Biochemist: The target is a bacterial YkgJ family cysteine cluster protein: MRRRKDDEPPVPEDCTTCGACCFSTLPEYIRVFGIDHERMDDTAQALTHFVGNRCFMKIEDGHCAALRLDPVEGRFLCSIYAMRPDCCRALDRGSGACRGELHEKRERPLIALERLRRG

The starting design is a 73-residue minibinder: QSLREKLRRIAGNDEALARFFAGLMRRSRLSNSARQRRFFMRVETVLARQYPGNLARIDAAADRVMDLYEELQ

How does it sit?

Structural biologist: Its third and fourth helices face the target. On helix 3, Met41 lies against the target's Gly34, His37 and Phe50, and Glu44 pairs with target Arg31. On helix 4, Ile58 and Asp59 meet target Phe33, and Asp63 pairs with target Arg54. All structures and binding outcomes here are computational estimates, not measurements.

Biochemist: What does the binder mutation Phe40Gly do?

Structural biologist: Phe40 rests against target Asn53. Without the ring, predicted affinity falls. Glycine makes no lasting contact, and new contacts elsewhere don't compensate, perhaps because glycine also loosens the helix. The starting design remains the baseline, the best so far.

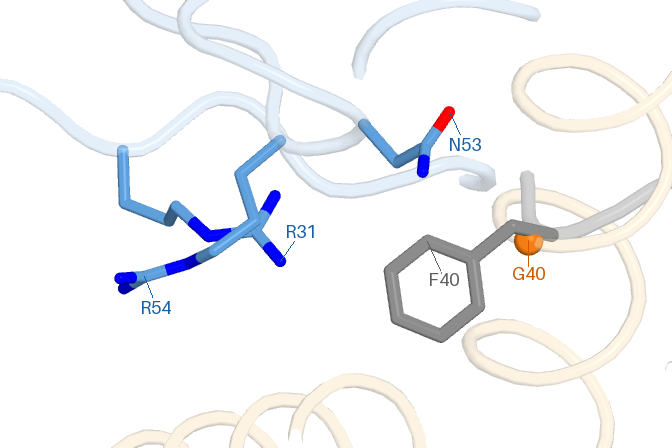
Phe40Gly, with the old side chain gray, the new residue orange, and target Arg31, Asn53 and Arg54 blue. Throughout, dashed lines are the polar contacts of just the one model drawn; the discussion ignores those that don't recur across predictions.

Biochemist: What about Met41Leu/Leu55Phe?

Structural biologist: Met41 touches target Gly34, His37 and Phe50, and Leu55 touches target Asp86 and Cys87. This candidate is predicted to bind more tightly and becomes the baseline. Leu41 keeps the same partners, while Phe55 adds target Phe33 and Ala90. The ring plausibly fills that largely nonpolar patch better, though neither mutation is tested alone.

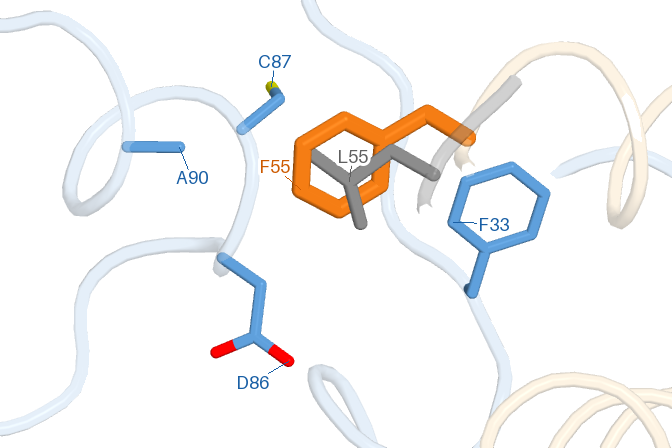
Leu55Phe beside target Phe33, Asp86, Cys87 and Ala90.

Biochemist: And Phe55Tyr/Asp59Phe?

Structural biologist: Phe55 covers that patch, while Asp59 touches target Phe33 and forms a salt bridge with target Arg31. The modelled interface deteriorates sharply. Tyr55 retains only target Asp86, and Phe59 only target Phe33. An awkwardly placed hydroxyl or the lost charge pair could contribute.

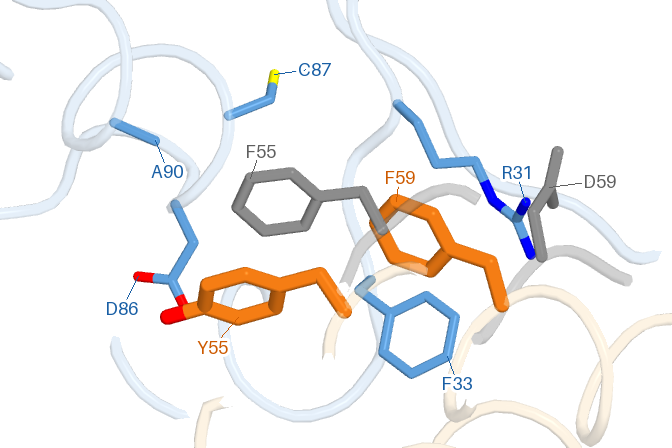
Phe55Tyr/Asp59Phe with target Arg31, Phe33, Asp86, Cys87 and Ala90.

Biochemist: How does Phe55Ile/Ala62Gln/Asp63Glu fare?

Structural biologist: It replaces the same ring, an alanine grazing target Arg31, and the aspartate paired with target Arg54. Predicted affinity falls steeply. Gln62 gains hydrogen bonds to target Arg31 and Asn53, but Ile55 reaches only target Phe33 and Cys87, and Glu63 loses the salt bridge. Those losses probably outweigh the gains.

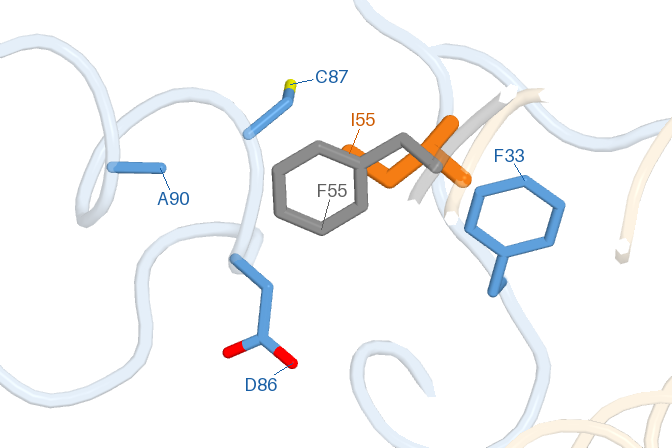
Phe55Ile against target Phe33, Asp86, Cys87 and Ala90.

Biochemist: What happens with Arg37Val?

Structural biologist: Binder Arg37 lies along the target's Phe50 and Asn53 and hydrogen-bonds to its Gly52 backbone. Predicted binding is about the same, so the baseline stays. Valine keeps both packing contacts without the hydrogen bond, suggesting that bond is dispensable.

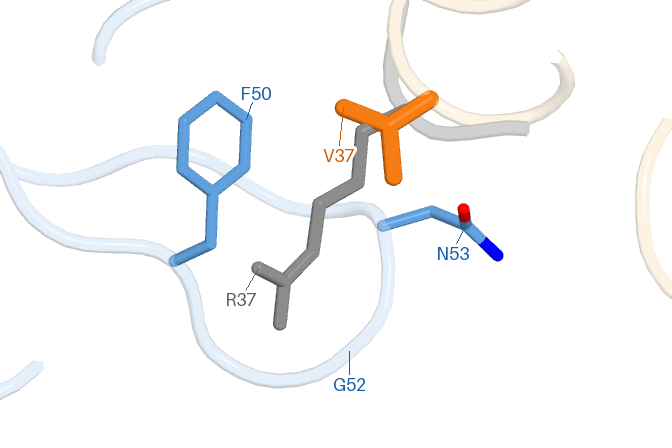
Arg37Val near target Phe50, Gly52 and Asn53.

Biochemist: And Arg37Lys/Leu41Asp/Phe55Leu?

Structural biologist: Arg37 and Leu41 share target Phe50, and Phe55 covers the patch around target Phe33. The combination is predicted to impair binding severely, and the binder cannot be placed reliably. Burying a charge at position 41 is a plausible cause, but there are no dependable contacts to check.

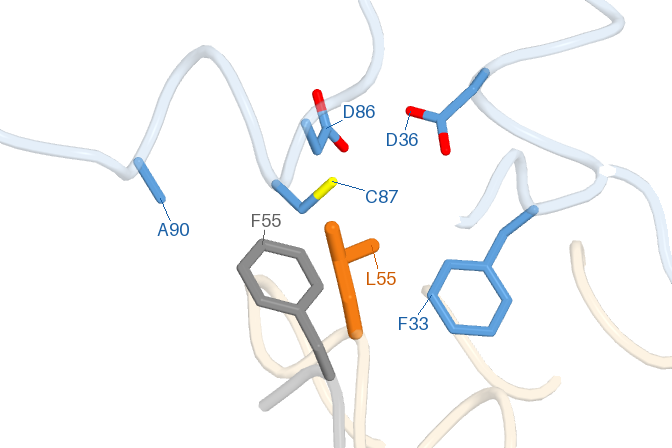
Phe55Leu, laid onto the earlier design's pose, with target Phe33, Asp36, Asp86, Cys87 and Ala90.

Biochemist: What about Phe40Leu/Asp59Pro?

Structural biologist: Phe40 meets target Asn53, and Asp59 meets target Arg31 and Phe33. This pair is predicted to destabilize the complex greatly. Leu40 keeps its partner, while Pro59 touches target Phe33 and Arg54 with no salt bridge. Proline lacks a backbone amide hydrogen, so it may distort helix 4.

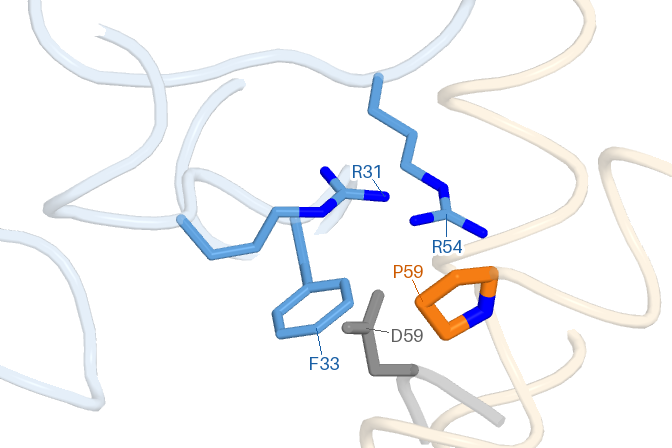
Asp59Pro beside target Arg31, Phe33 and Arg54.

Biochemist: What does Leu41Ile do?

Structural biologist: Leu41 sits against target Gly34, His37 and Phe50. The candidate is predicted to bind far more weakly. Yet isoleucine keeps those partners and adds target Glu38, so the contacts don't explain it. Branching next to the backbone may fit this particular spot poorly.

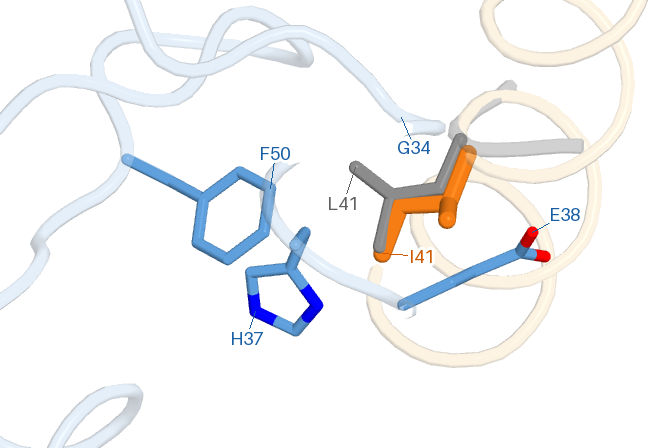
Leu41Ile among target Gly34, His37, Glu38 and Phe50.

Biochemist: And Arg37Lys/Ala48Lys?

Structural biologist: Arg37 reaches target Phe50, Gly52 and Asn53, and Ala48 touches target Ile35. Predicted affinity falls a long way. Lys48 adds a salt bridge to target Asp86, but Lys37 retains only target Phe50, and binder Thr45 loses contacts with target Gly34 and Ile35. Helix 3 may sit less snugly.

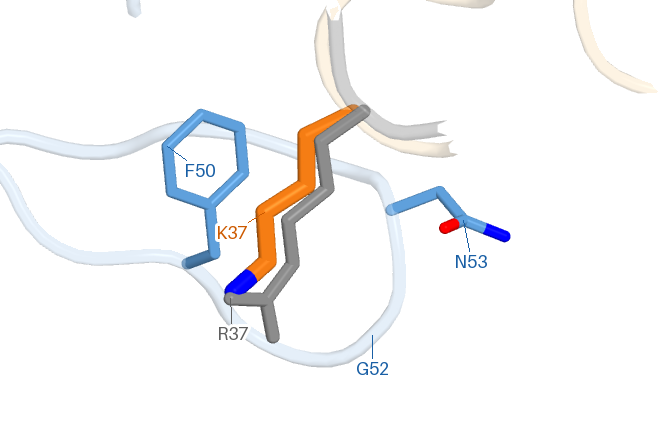
Arg37Lys with target Phe50, Gly52 and Asn53.

Biochemist: How about Arg37His/Thr45Gln/Ala48Phe?

Structural biologist: Arg37 and Ala48 start as before, and Thr45 hydrogen-bonds to the backbone of target Gly34 and Ile35. The modelled interface deteriorates. Gln45 trades target Ile35 for Glu38, the new histidine loses target Asn53, and Phe48 stays on target Ile35. Short threonine may suit that backbone better, though its role isn't isolated.

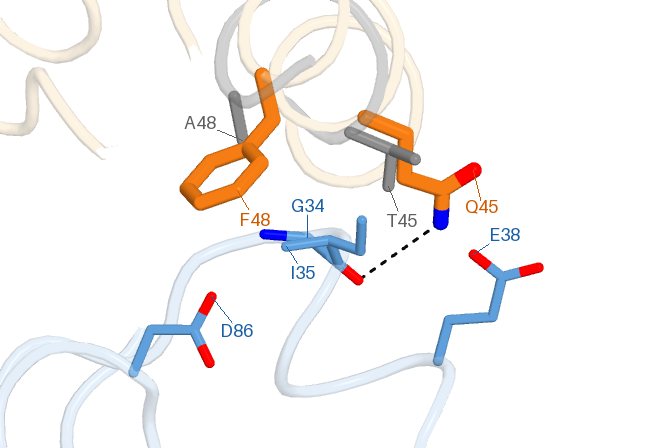
Thr45Gln/Ala48Phe near target Gly34, Ile35, Glu38 and Asp86.

Biochemist: What happens with Phe40Val?

Structural biologist: Phe40 leans on target Asn53. Valine is predicted to stabilize the complex and joins the baseline. It touches the same residue, so the contacts offer no explanation. Given the glycine result, this position may want a side chain, but a compact one.

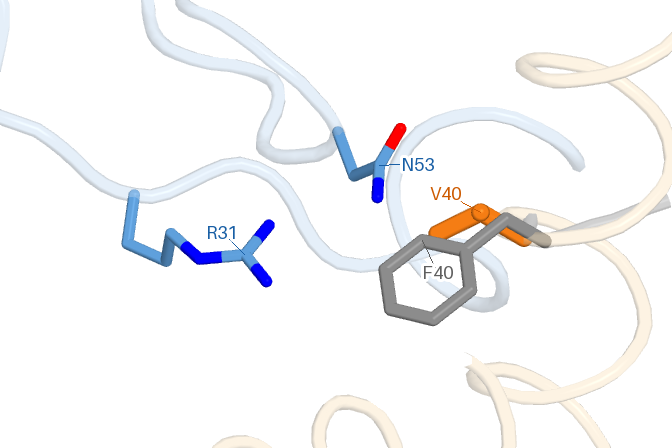
Phe40Val beside target Arg31 and Asn53.

Biochemist: And Arg37Phe/Arg49Met?

Structural biologist: In this baseline, Arg37 touches target Phe50, and Arg49 only brushes target Ile35 and Glu38. Predicted affinity falls sharply. Phe37 keeps its partner, Met49 has no persistent contact, and binder Thr45 no longer nestles against target Ile35. Either mutation could be responsible.

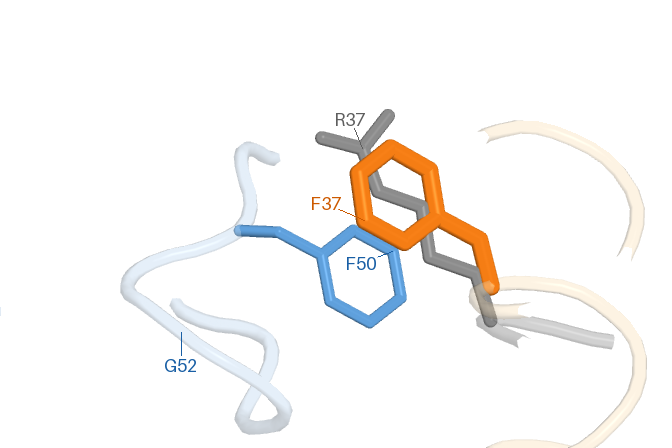
Arg37Phe with target Phe50 and Gly52.

Biochemist: What about Gln36Glu?

Structural biologist: Gln36 rests against target Asn53 and hydrogen-bonds to it. The modelled interface holds about level, and the baseline stays. Glutamate preserves the hydrogen bond, which may be all this position needs.

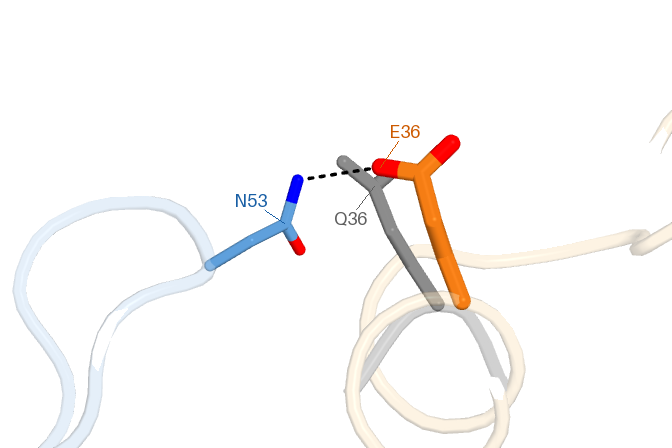
Gln36Glu next to target Asn53.

Biochemist: How does Leu41Phe/Met66Lys fare?

Structural biologist: Leu41 meets target Gly34, His37 and Phe50, while Met66 skims target Asn53. Predicted affinity is essentially unchanged, so neither mutation is kept. Phe41 adds target Phe33 and Cys55, and Lys66 settles against target Asn53, but binder Thr45 loses its bond to target Gly34. Gains and losses may cancel.

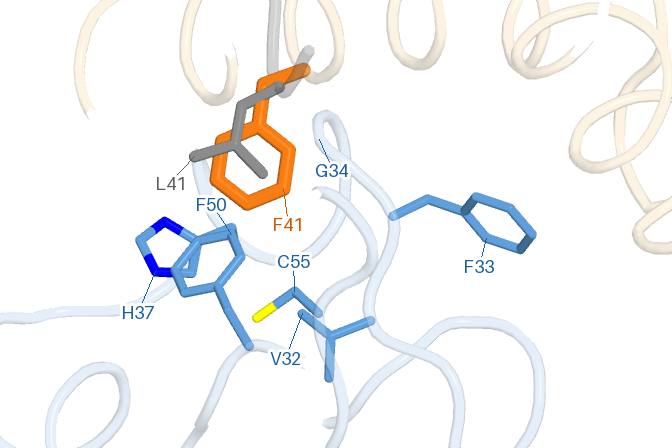
Leu41Phe among target Val32, Phe33, Gly34, His37, Phe50 and Cys55.

Biochemist: And Arg37Gln/Glu44Arg?

Structural biologist: Arg37 touches target Phe50. Glu44 pairs with the target's Arg31, lies against its Phe33 and hydrogen-bonds to its Gly34 backbone. The candidate is predicted to bind much more weakly, and no trustworthy arrangement emerges. Placing a positive charge opposite target Arg31 is the likelier cause, though it isn't tested alone.

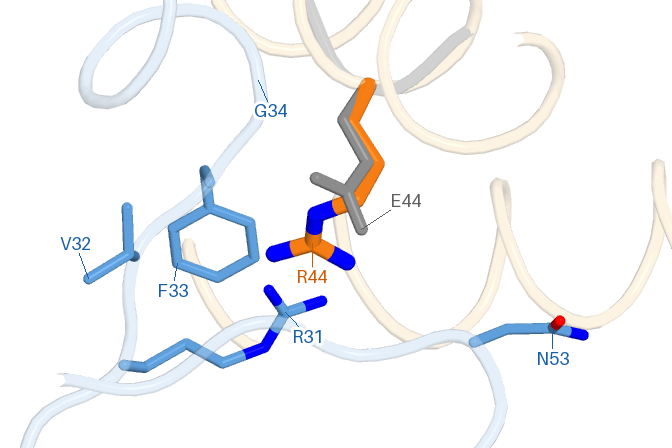
Glu44Arg, laid onto the earlier design's pose, with target Arg31, Val32, Phe33, Gly34 and Asn53.

Biochemist: What about Arg37Phe/Asp59Trp/Asp63Glu?

Structural biologist: Arg37 meets target Phe50. Asp59, beside target Phe33, now pairs with target Arg31 and Arg54, and Asp63 with the latter. The modelled interface deteriorates badly. Phe37 keeps its partner, Trp59 touches target Arg31, Phe33 and Cys87, and Glu63 pairs with both arginines. However, binder Ile58 loses target Phe33, hinting that added bulk disturbs the fit.

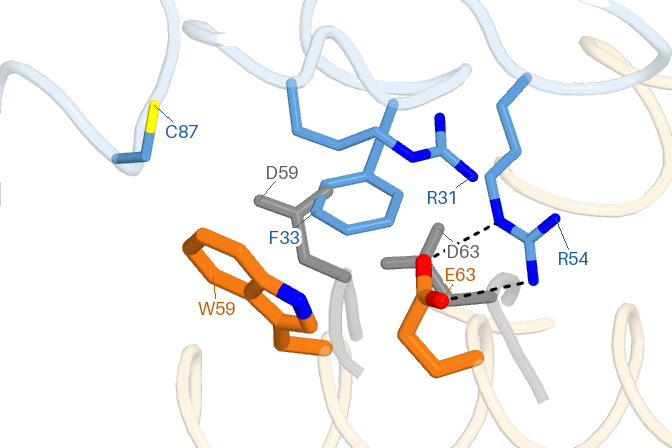
Asp59Trp/Asp63Glu, with the old binder laid onto the new pose, beside target Arg31, Phe33, Arg54 and Cys87.

Biochemist: And Ile10Leu/Tyr51Phe/Asp59Ala?

Structural biologist: Ile10 in helix 1 and Tyr51 in a loop have no regular target partners, while Asp59 has those salt bridges and touches target Phe33. Together the mutations are predicted to improve binding, giving a new baseline. Leu10 and Phe51 stay off the interface, and Ala59 keeps only target Phe33. The bridges appear dispensable, and alanine may steady the helix, but no single mutation can take the credit.

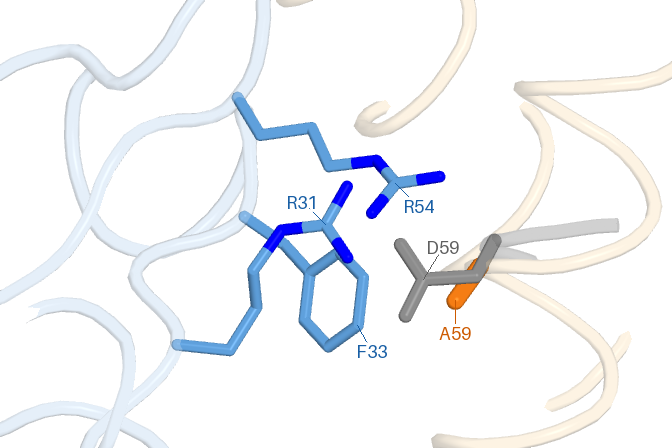
Asp59Ala near target Arg31, Phe33 and Arg54.

Biochemist: What does Arg37Phe do alone?

Structural biologist: Here Arg37 touches target Phe50 and bonds to the target's Gly52 backbone. Predicted affinity falls steeply. Phe37 keeps only target Phe50, binder Thr45 loses its packing against target Ile35, and binder Arg49 loses a salt bridge to target Glu38. Since valine is tolerated without that hydrogen bond in an earlier baseline, the bulky ring is probably the problem.

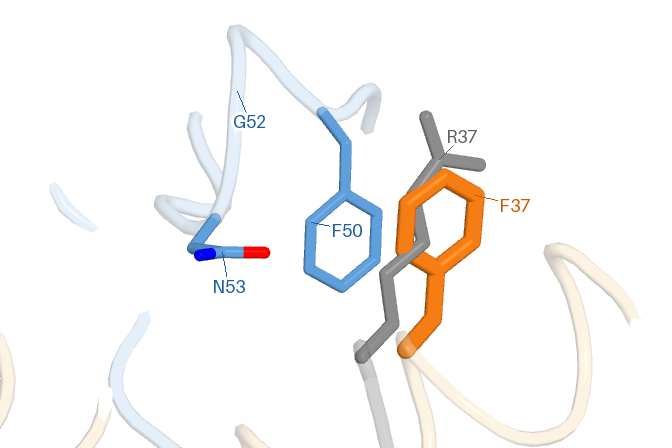
Arg37Phe beside target Phe50, Gly52 and Asn53.

Biochemist: Which design comes out best?

Structural biologist: The one carrying Ile10Leu/Phe40Val/Met41Leu/Tyr51Phe/Leu55Phe/Asp59Ala. Its interface is confidently modelled, and it is predicted to bind far more tightly than the start.

Its sequence is: QSLREKLRRLAGNDEALARFFAGLMRRSRLSNSARQRRFVLRVETVLARQFPGNFARIAAAADRVMDLYEELQ

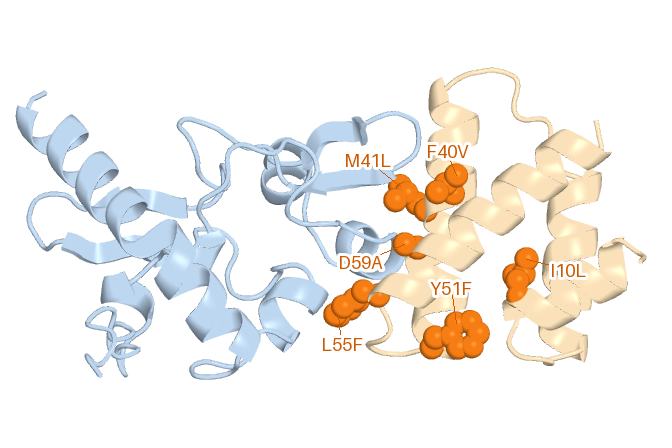
The final complex, with the target pale blue, the binder pale orange and side chains that differ from the start as orange spheres.

Biochemist: So what does this target want from a binder?

Structural biologist: On helix 3, the predictions favor compact Val40 against target Asn53, Leu41 against target Gly34, His37 and Phe50, and acidic Glu44 opposite target Arg31. Thr45 bonds to the target backbone, with small Ala48 nearby. On helix 4, they favor Phe55, Ile58 and Ala59 as a nonpolar cluster around target Phe33, with Asp63 facing target Arg54. Binder position 36 accepts glutamine or glutamate, and 37 arginine or valine.

Single mutations argue against glycine at 40, isoleucine at 41 and phenylalanine at 37. Combined ones warn, less conclusively, against aspartate at 41, arginine at 44, replacing Phe55, and proline or large rings at 59. Extra contacts alone are no guarantee of higher predicted affinity.